The starting design is a nanobody whose CDR2, CDR3 and neighbouring framework rest against a largely helical face of its target, a phage gp6-like head-tail connector protein from Lactococcus.

Target sequence: MDLKEYKEQIKEKLEFLQEPQKPDDAAYMKHYEMVLDFVIDKVLNDVSLYTHIPIEEFPDSIFQTIVMLASNFIDSFGLINDEETNANQDIKEISEGDTKVVYADKRLRLQQSLSSSSINGNFTALLNSVRRLP

Starting nanobody: QVQLQESGGGLVQAGGSLRLSCAASGSISGISAMGWYRQAPGKQRELVAAIFRSGKTYYANSVKGRFTISRDNAANTVYLQMNSLKPEDTAVYYCNVDSITAGGYLYSYWGQGTQVTVSS

Numbering runs sequentially along each chain, not by an antibody scheme. The binder surrounds target Lys30 with Tyr37, Ala50, Phe52, Asn96 and Asp98. Its Lys56 and Tyr58 meet target Glu33, while its Ile100 lies against target Met34, Phe38 and Leu110. Every structure and outcome here comes from computation, not from an assay. Mutations are always in the binder, and each variant is compared with the current lead, initially the starting design.

## Variant 1

What effect does Lys56His + Tyr58Val + Ser108Met have on affinity?

Prediction: Affinity decreases. CDR2's Lys56 forms salt bridges with target Glu15 and Glu33; histidine, mostly uncharged, makes hydrogen bonds instead, to target Glu8, Lys11 and Glu33. Val58 loses tyrosine's hydrogen bond to Glu33, and Met108 only grazes the target. A weaker hold on the glutamates is the likely cost.

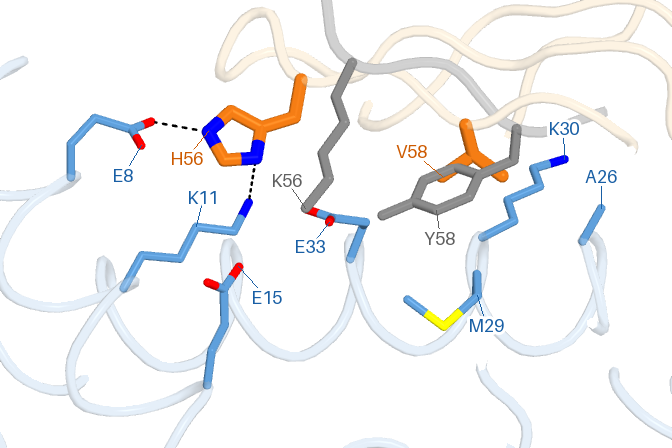
Lys56His and Tyr58Val near target Glu15, Met29 and Glu33, with old side chains gray, new ones orange and target residues blue. Here and below, any dashes link polar atoms that lie close in one sampled model; the text goes by what most predictions agree on, which may be fewer bonds.

## Variant 2

Does Tyr58Met + Ser108Leu + Tyr109Thr make the binder less effective?

Prediction: Yes, far less effective. No reliable complex emerges. Methionine cannot supply Tyr58's hydroxyl to target Glu33, and threonine removes the Tyr109 ring lying against target Thr99. Either could matter.

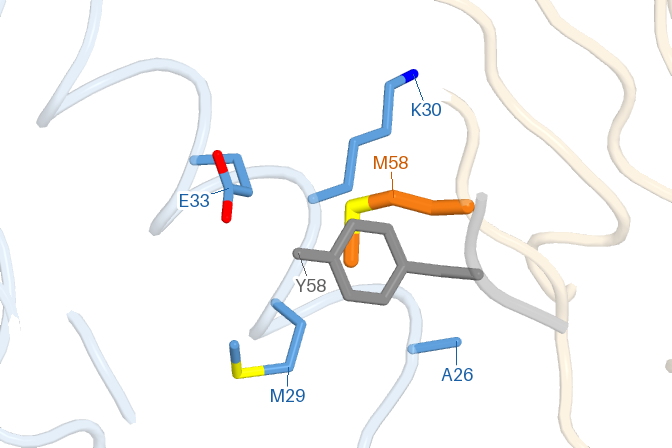
Tyr58Met near target Met29 and Glu33.

## Variant 3

Will the target be bound less tightly after Phe52Tyr + Asp98Val + Gly103Lys?

Prediction: Yes, much less tightly. The binding mode becomes uncertain. Valine removes Asp98's salt bridge to target Lys30, plausibly leaving an enclosed charge without its partner. The added hydroxyl at 52 and bulk at 103 may contribute.

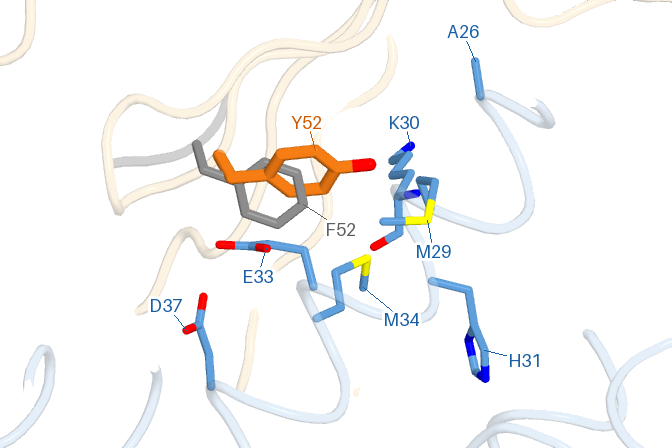
Phe52Tyr overlaid near target Lys30, Glu33 and Met34.

## Variant 4

How does Asn96Gln + Tyr107Phe + Ser108Asp affect affinity?

Prediction: No discernible effect. Gln96 keeps an amide and its hydrogen bond to target Lys30. The binder shifts, Phe107 gives up tyrosine's packing against target Tyr103, and Asp108 only brushes target Arg107. These mutations are not carried forward.

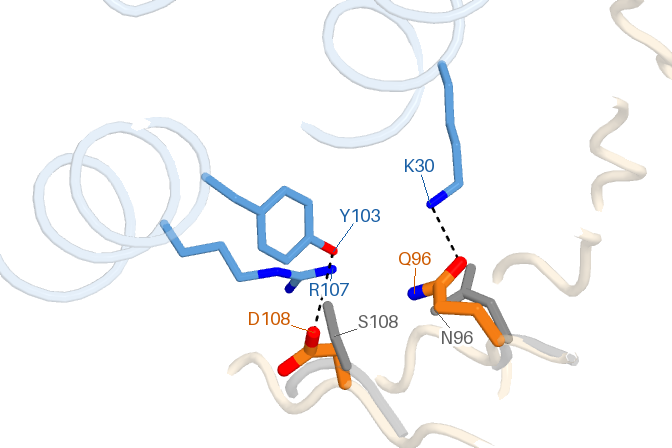
Ser108Asp and Asn96Gln overlaid near target Lys30, Tyr103 and Arg107.

## Variant 5

Does Tyr58Arg + Ile100Phe render the binder less effective?

Prediction: Yes, markedly so. The model cannot place it confidently. Arginine might pair with target Glu33, but lacks the ring that covers target Met29. Phenylalanine may be too large for Ile100's place among target Met34, Phe38 and Leu110.

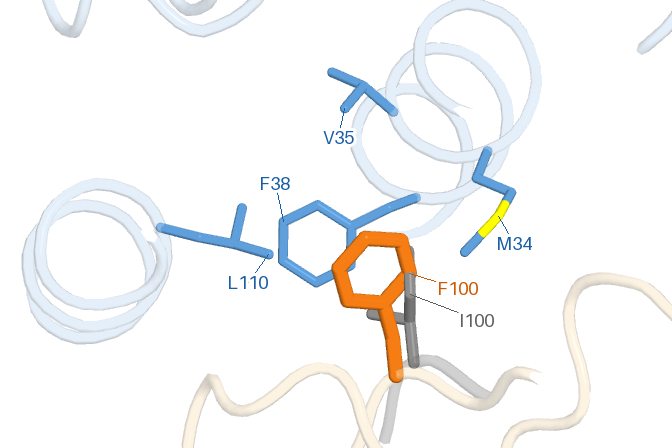
Ile100Phe near target Met34, Phe38 and Leu110.

## Variant 6

Will binding be looser after Asp98Met + Ile100Arg + Gly104Arg?

Prediction: Yes, far looser. No dependable arrangement is found. CDR3 loses its acidic partner for target Lys30 and brings two positive charges toward the nonpolar target residues Phe38 and Leu110, probably a poor match on both counts.

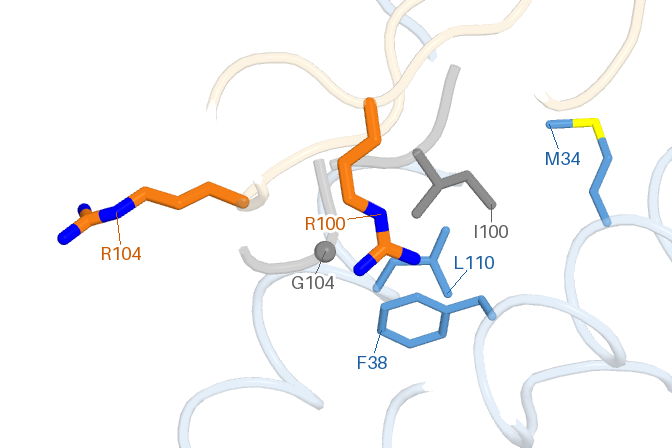
Gly104Arg and Ile100Arg overlaid near target Met34, Phe38 and Leu110.

## Variant 7

What does Asp98Glu + Gly104Pro do to affinity?

Prediction: Affinity increases. The binder repositions, and the longer Glu98 bridges to target Arg107 as well as Lys30. Where glycine made little contact, Pro104 nestles against target Phe38, Asp41, Lys42 and Leu114, and may stiffen the loop. Binder Ser32 gains a hydrogen bond to target Asp37. Either mutation could be responsible, and both enter the current lead.

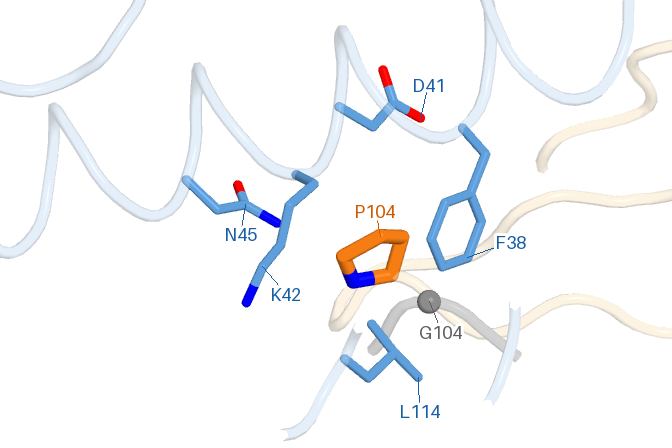
Gly104Pro overlaid near target Phe38, Asp41, Lys42 and Leu114.

## Variant 8

Is the binder less effective with Ala33Leu + Tyr59Trp?

Prediction: Yes, much less effective. Its placement becomes unreliable. Binder Ala33 and Tyr59 only skim target Met34 and Ala26, respectively, but light contact need not mean spare room. Larger side chains may crowd the interface or disturb the loops.

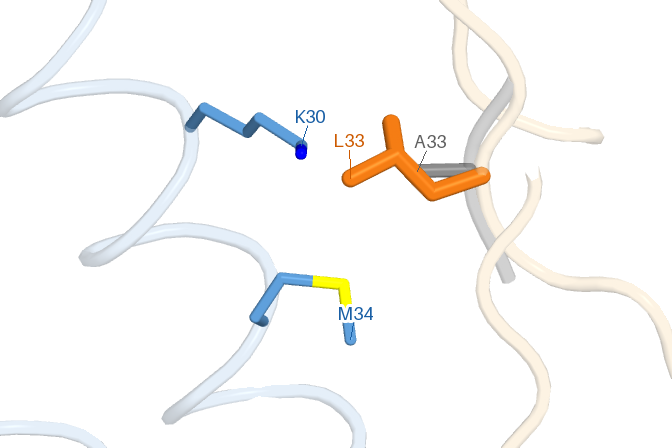
Ala33Leu overlaid near target Lys30 and Met34.

## Variant 9

Will the target be held less tightly after Ala50Lys + Phe52His + Tyr59Arg?

Prediction: Yes, far less tightly. No convincing complex forms in the model. Binder Ala50 and Phe52 both lie against target Lys30. Lysine at 50 probably brings crowding and repulsion, while histidine makes the neighbouring surface more polar.

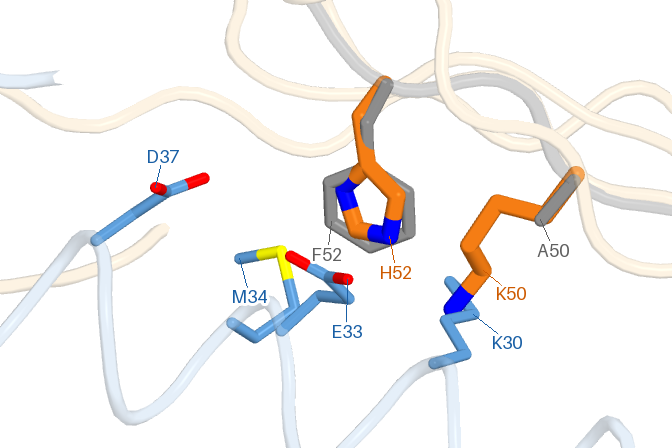
Phe52His and Ala50Lys overlaid near target Lys30, Glu33 and Met34.

## Variant 10

How does affinity respond to Tyr58His + Tyr105Phe?

Prediction: It falls sharply. The docking is uncertain. Histidine may be too short to match Tyr58, which covers target Ala26 and Met29 while hydrogen bonding to Glu33. Phe105 retains a ring to offer target Leu114, so position 58 is the likelier culprit.

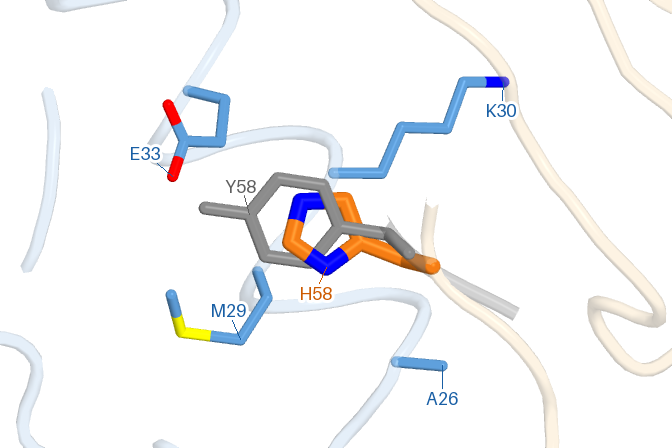
Tyr58His near target Ala26, Met29 and Glu33.

## Variant 11

Does Pro104Ile + Tyr107Pro + Ser108Asp make the binder less effective?

Prediction: Yes, less effective. Ile104 abandons proline's contacts with target Phe38, Asp41 and Lys42, and Pro107 has no consistent partner. Asp108 gains a salt bridge to target Arg107, apparently too little to offset the lost packing.

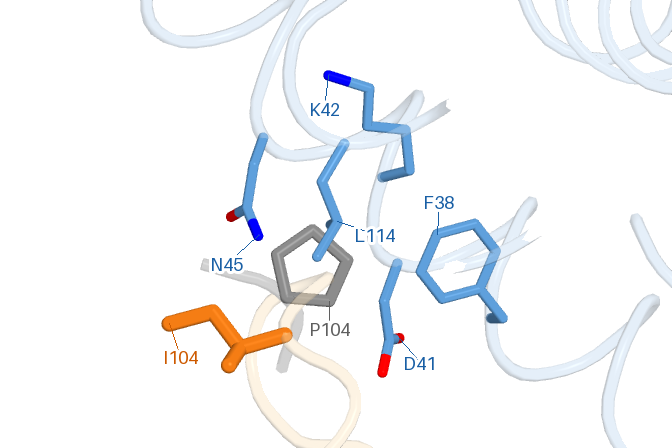
Pro104Ile near target Phe38, Asp41, Lys42 and Leu114.

## Variant 12

Will binding be weaker after Arg53Lys + Lys56Arg + Ser108Gly?

Prediction: No, stronger. Arg56 preserves the salt bridges to target Glu15 and Glu33 and adds packing against Glu33, as suits its broad, charged tip. Lys53 and Gly108 make little contact. In the framework, binder Tyr37 now hydrogen bonds to target Asp90, and binder Arg45 meets target Ile94. The credit cannot be divided, and all three mutations join the current lead.

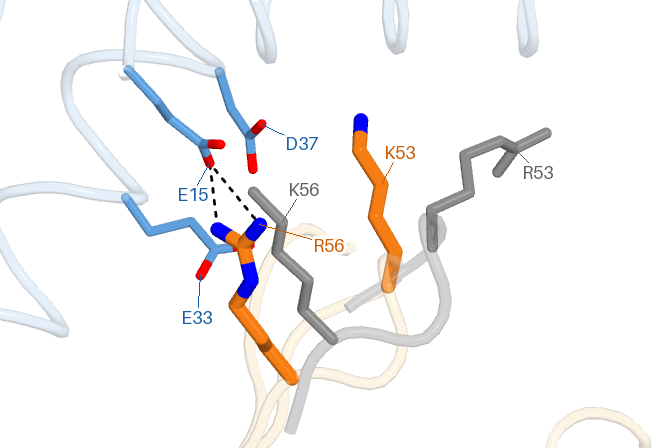
Lys56Arg and Arg53Lys near target Glu15, Glu33 and Asp37.

## Variant 13

What effect does Ala50Gln + Asn96Trp + Pro104Arg have on affinity?

Prediction: Affinity drops steeply. The model settles on no trustworthy complex. Two larger side chains probably crowd target Lys30, and its hydrogen bond from Asn96 is sacrificed. Arginine also replaces proline's compact fit beside target Phe38 and Lys42.

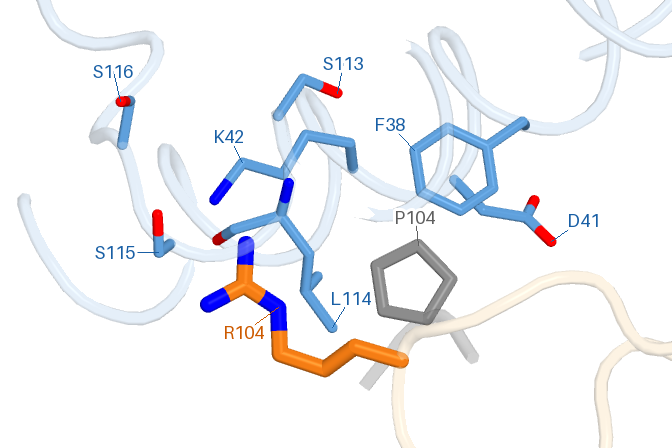
Pro104Arg overlaid near target Phe38, Asp41 and Lys42.

## Variant 14

Does Glu98Arg + Ile100His leave the binder less effective?

Prediction: Yes, far less effective. No confident fit remains. Reversing the charge at 98 probably turns attraction to target Lys30 and Arg107 into repulsion. Histidine also replaces nonpolar packing against target Phe38 with a polar ring.

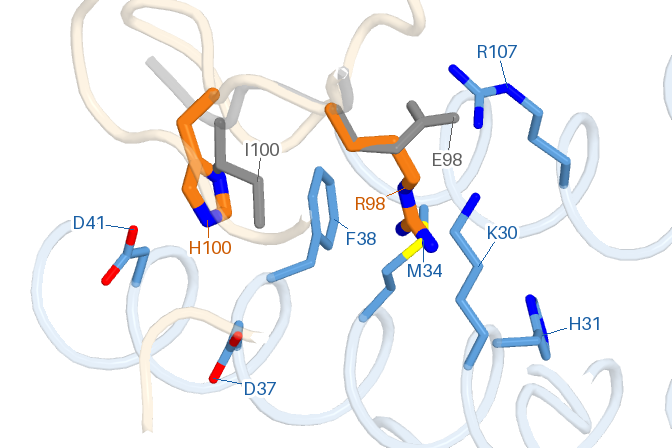
Glu98Arg and Ile100His overlaid near target Lys30, Phe38 and Arg107.

## Variant 15

Will the target be bound less tightly after Phe52Ser + Tyr59Asn + Tyr107Phe?

Prediction: Yes, much less tightly. Phe52 covers target Lys30, Glu33 and Met34, whereas serine reaches only Glu33. Framework contacts with target Asp90 and Ile94 disappear too. Positions 59 and 107 remain peripheral, which suggests the lost bulk at 52 matters most.

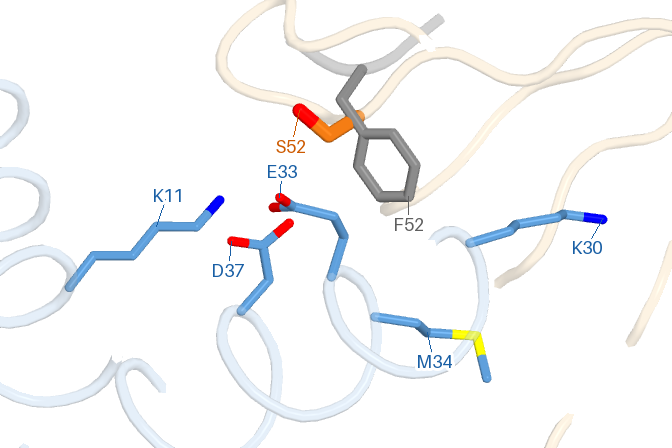
Phe52Ser near target Lys30, Glu33 and Met34.

## Variant 16

How does Ser32Asp + Tyr105Ile + Tyr107Gly change affinity?

Prediction: Affinity decreases. Asp32 loses serine's hydrogen bond to target Asp37, which may repel it, and Ile105 leaves target Leu114. Gly107, like the tyrosine, hardly engages. The binder shifts, gaining a salt bridge from Lys53 to target Asp41 but losing framework contacts with target Asp90 and Ile94.

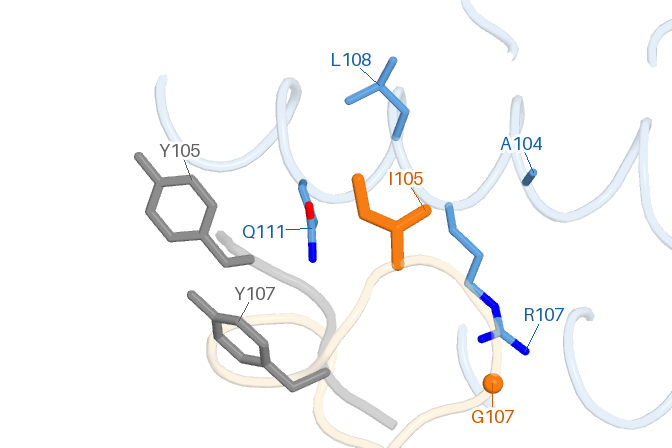
Tyr105Ile and Tyr107Gly overlaid near target Arg107 and Gln111.

## Variant 17

Does Phe52Met + Ser99Gln render the binder less effective?

Prediction: No, more effective. Flexible, nonpolar Met52 still lies against target Lys30 and Glu33, though no longer Met34, so an aromatic ring seems unnecessary. Neither serine nor glutamine at 99 makes a lasting target contact. The contacts do not explain the gain. Both mutations pass into the current lead.

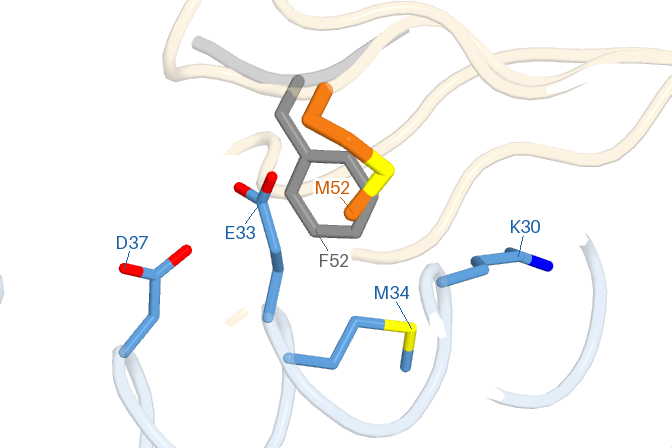
Phe52Met near target Lys30, Glu33 and Met34.

## Variant 18

Will binding be looser after Pro104Leu + Leu106Arg?

Prediction: Yes, far looser. Leu104 trades proline's broad contact for target Gln111 alone. Arg106 hydrogen bonds to target His31 but loses leucine's packing against target Phe38 and Arg107. The binder moves, and its Arg56 loses the salt bridge to target Glu33. Pulling CDR3 away from Phe38 may unsettle the whole interface.

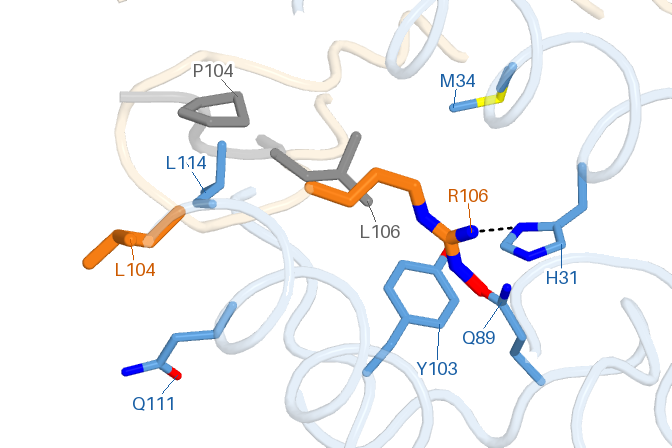
Leu106Arg and Pro104Leu overlaid near target His31, Met34 and Gln111.

## The resulting design

Variant 17 is the best overall, with a confidently modelled interface and far better predicted binding than the start. It carries Phe52Met + Arg53Lys + Lys56Arg + Asp98Glu + Ser99Gln + Gly104Pro + Ser108Gly.

Final nanobody: QVQLQESGGGLVQAGGSLRLSCAASGSISGISAMGWYRQAPGKQRELVAAIMKSGRTYYANSVKGRFTISRDNAANTVYLQMNSLKPEDTAVYYCNVEQITAGPYLYGYWGQGTQVTVSS

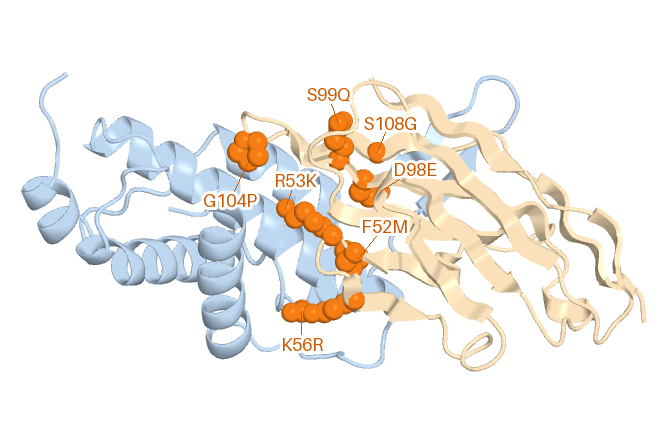
The final complex, with the target pale blue, the binder pale orange and side chains that differ from the start as orange spheres.

## What this target wants

Because mutations came in groups, individual preferences are inferences. Around target Lys30, the predictions favor an acid at binder position 98, preferably a glutamate that also reaches target Arg107, with an amide at 96, small residues at 33 and 50, and a substantial nonpolar side chain at 52. Target Glu15 and Glu33 suit a positive charge at binder position 56, with Tyr58 adding a hydrogen bond to Glu33. Around target Phe38 and Leu114, the predictions favor binder Ile100, Pro104, Tyr105 and Leu106, while binder Ser32 suits nearby target Asp37.

They disfavor removing the acid at 98, replacing Tyr58 or Pro104, crowding target Lys30, and putting positive charges into CDR3's nonpolar contacts. A new salt bridge at the edge does not appear to repay lost packing at the core.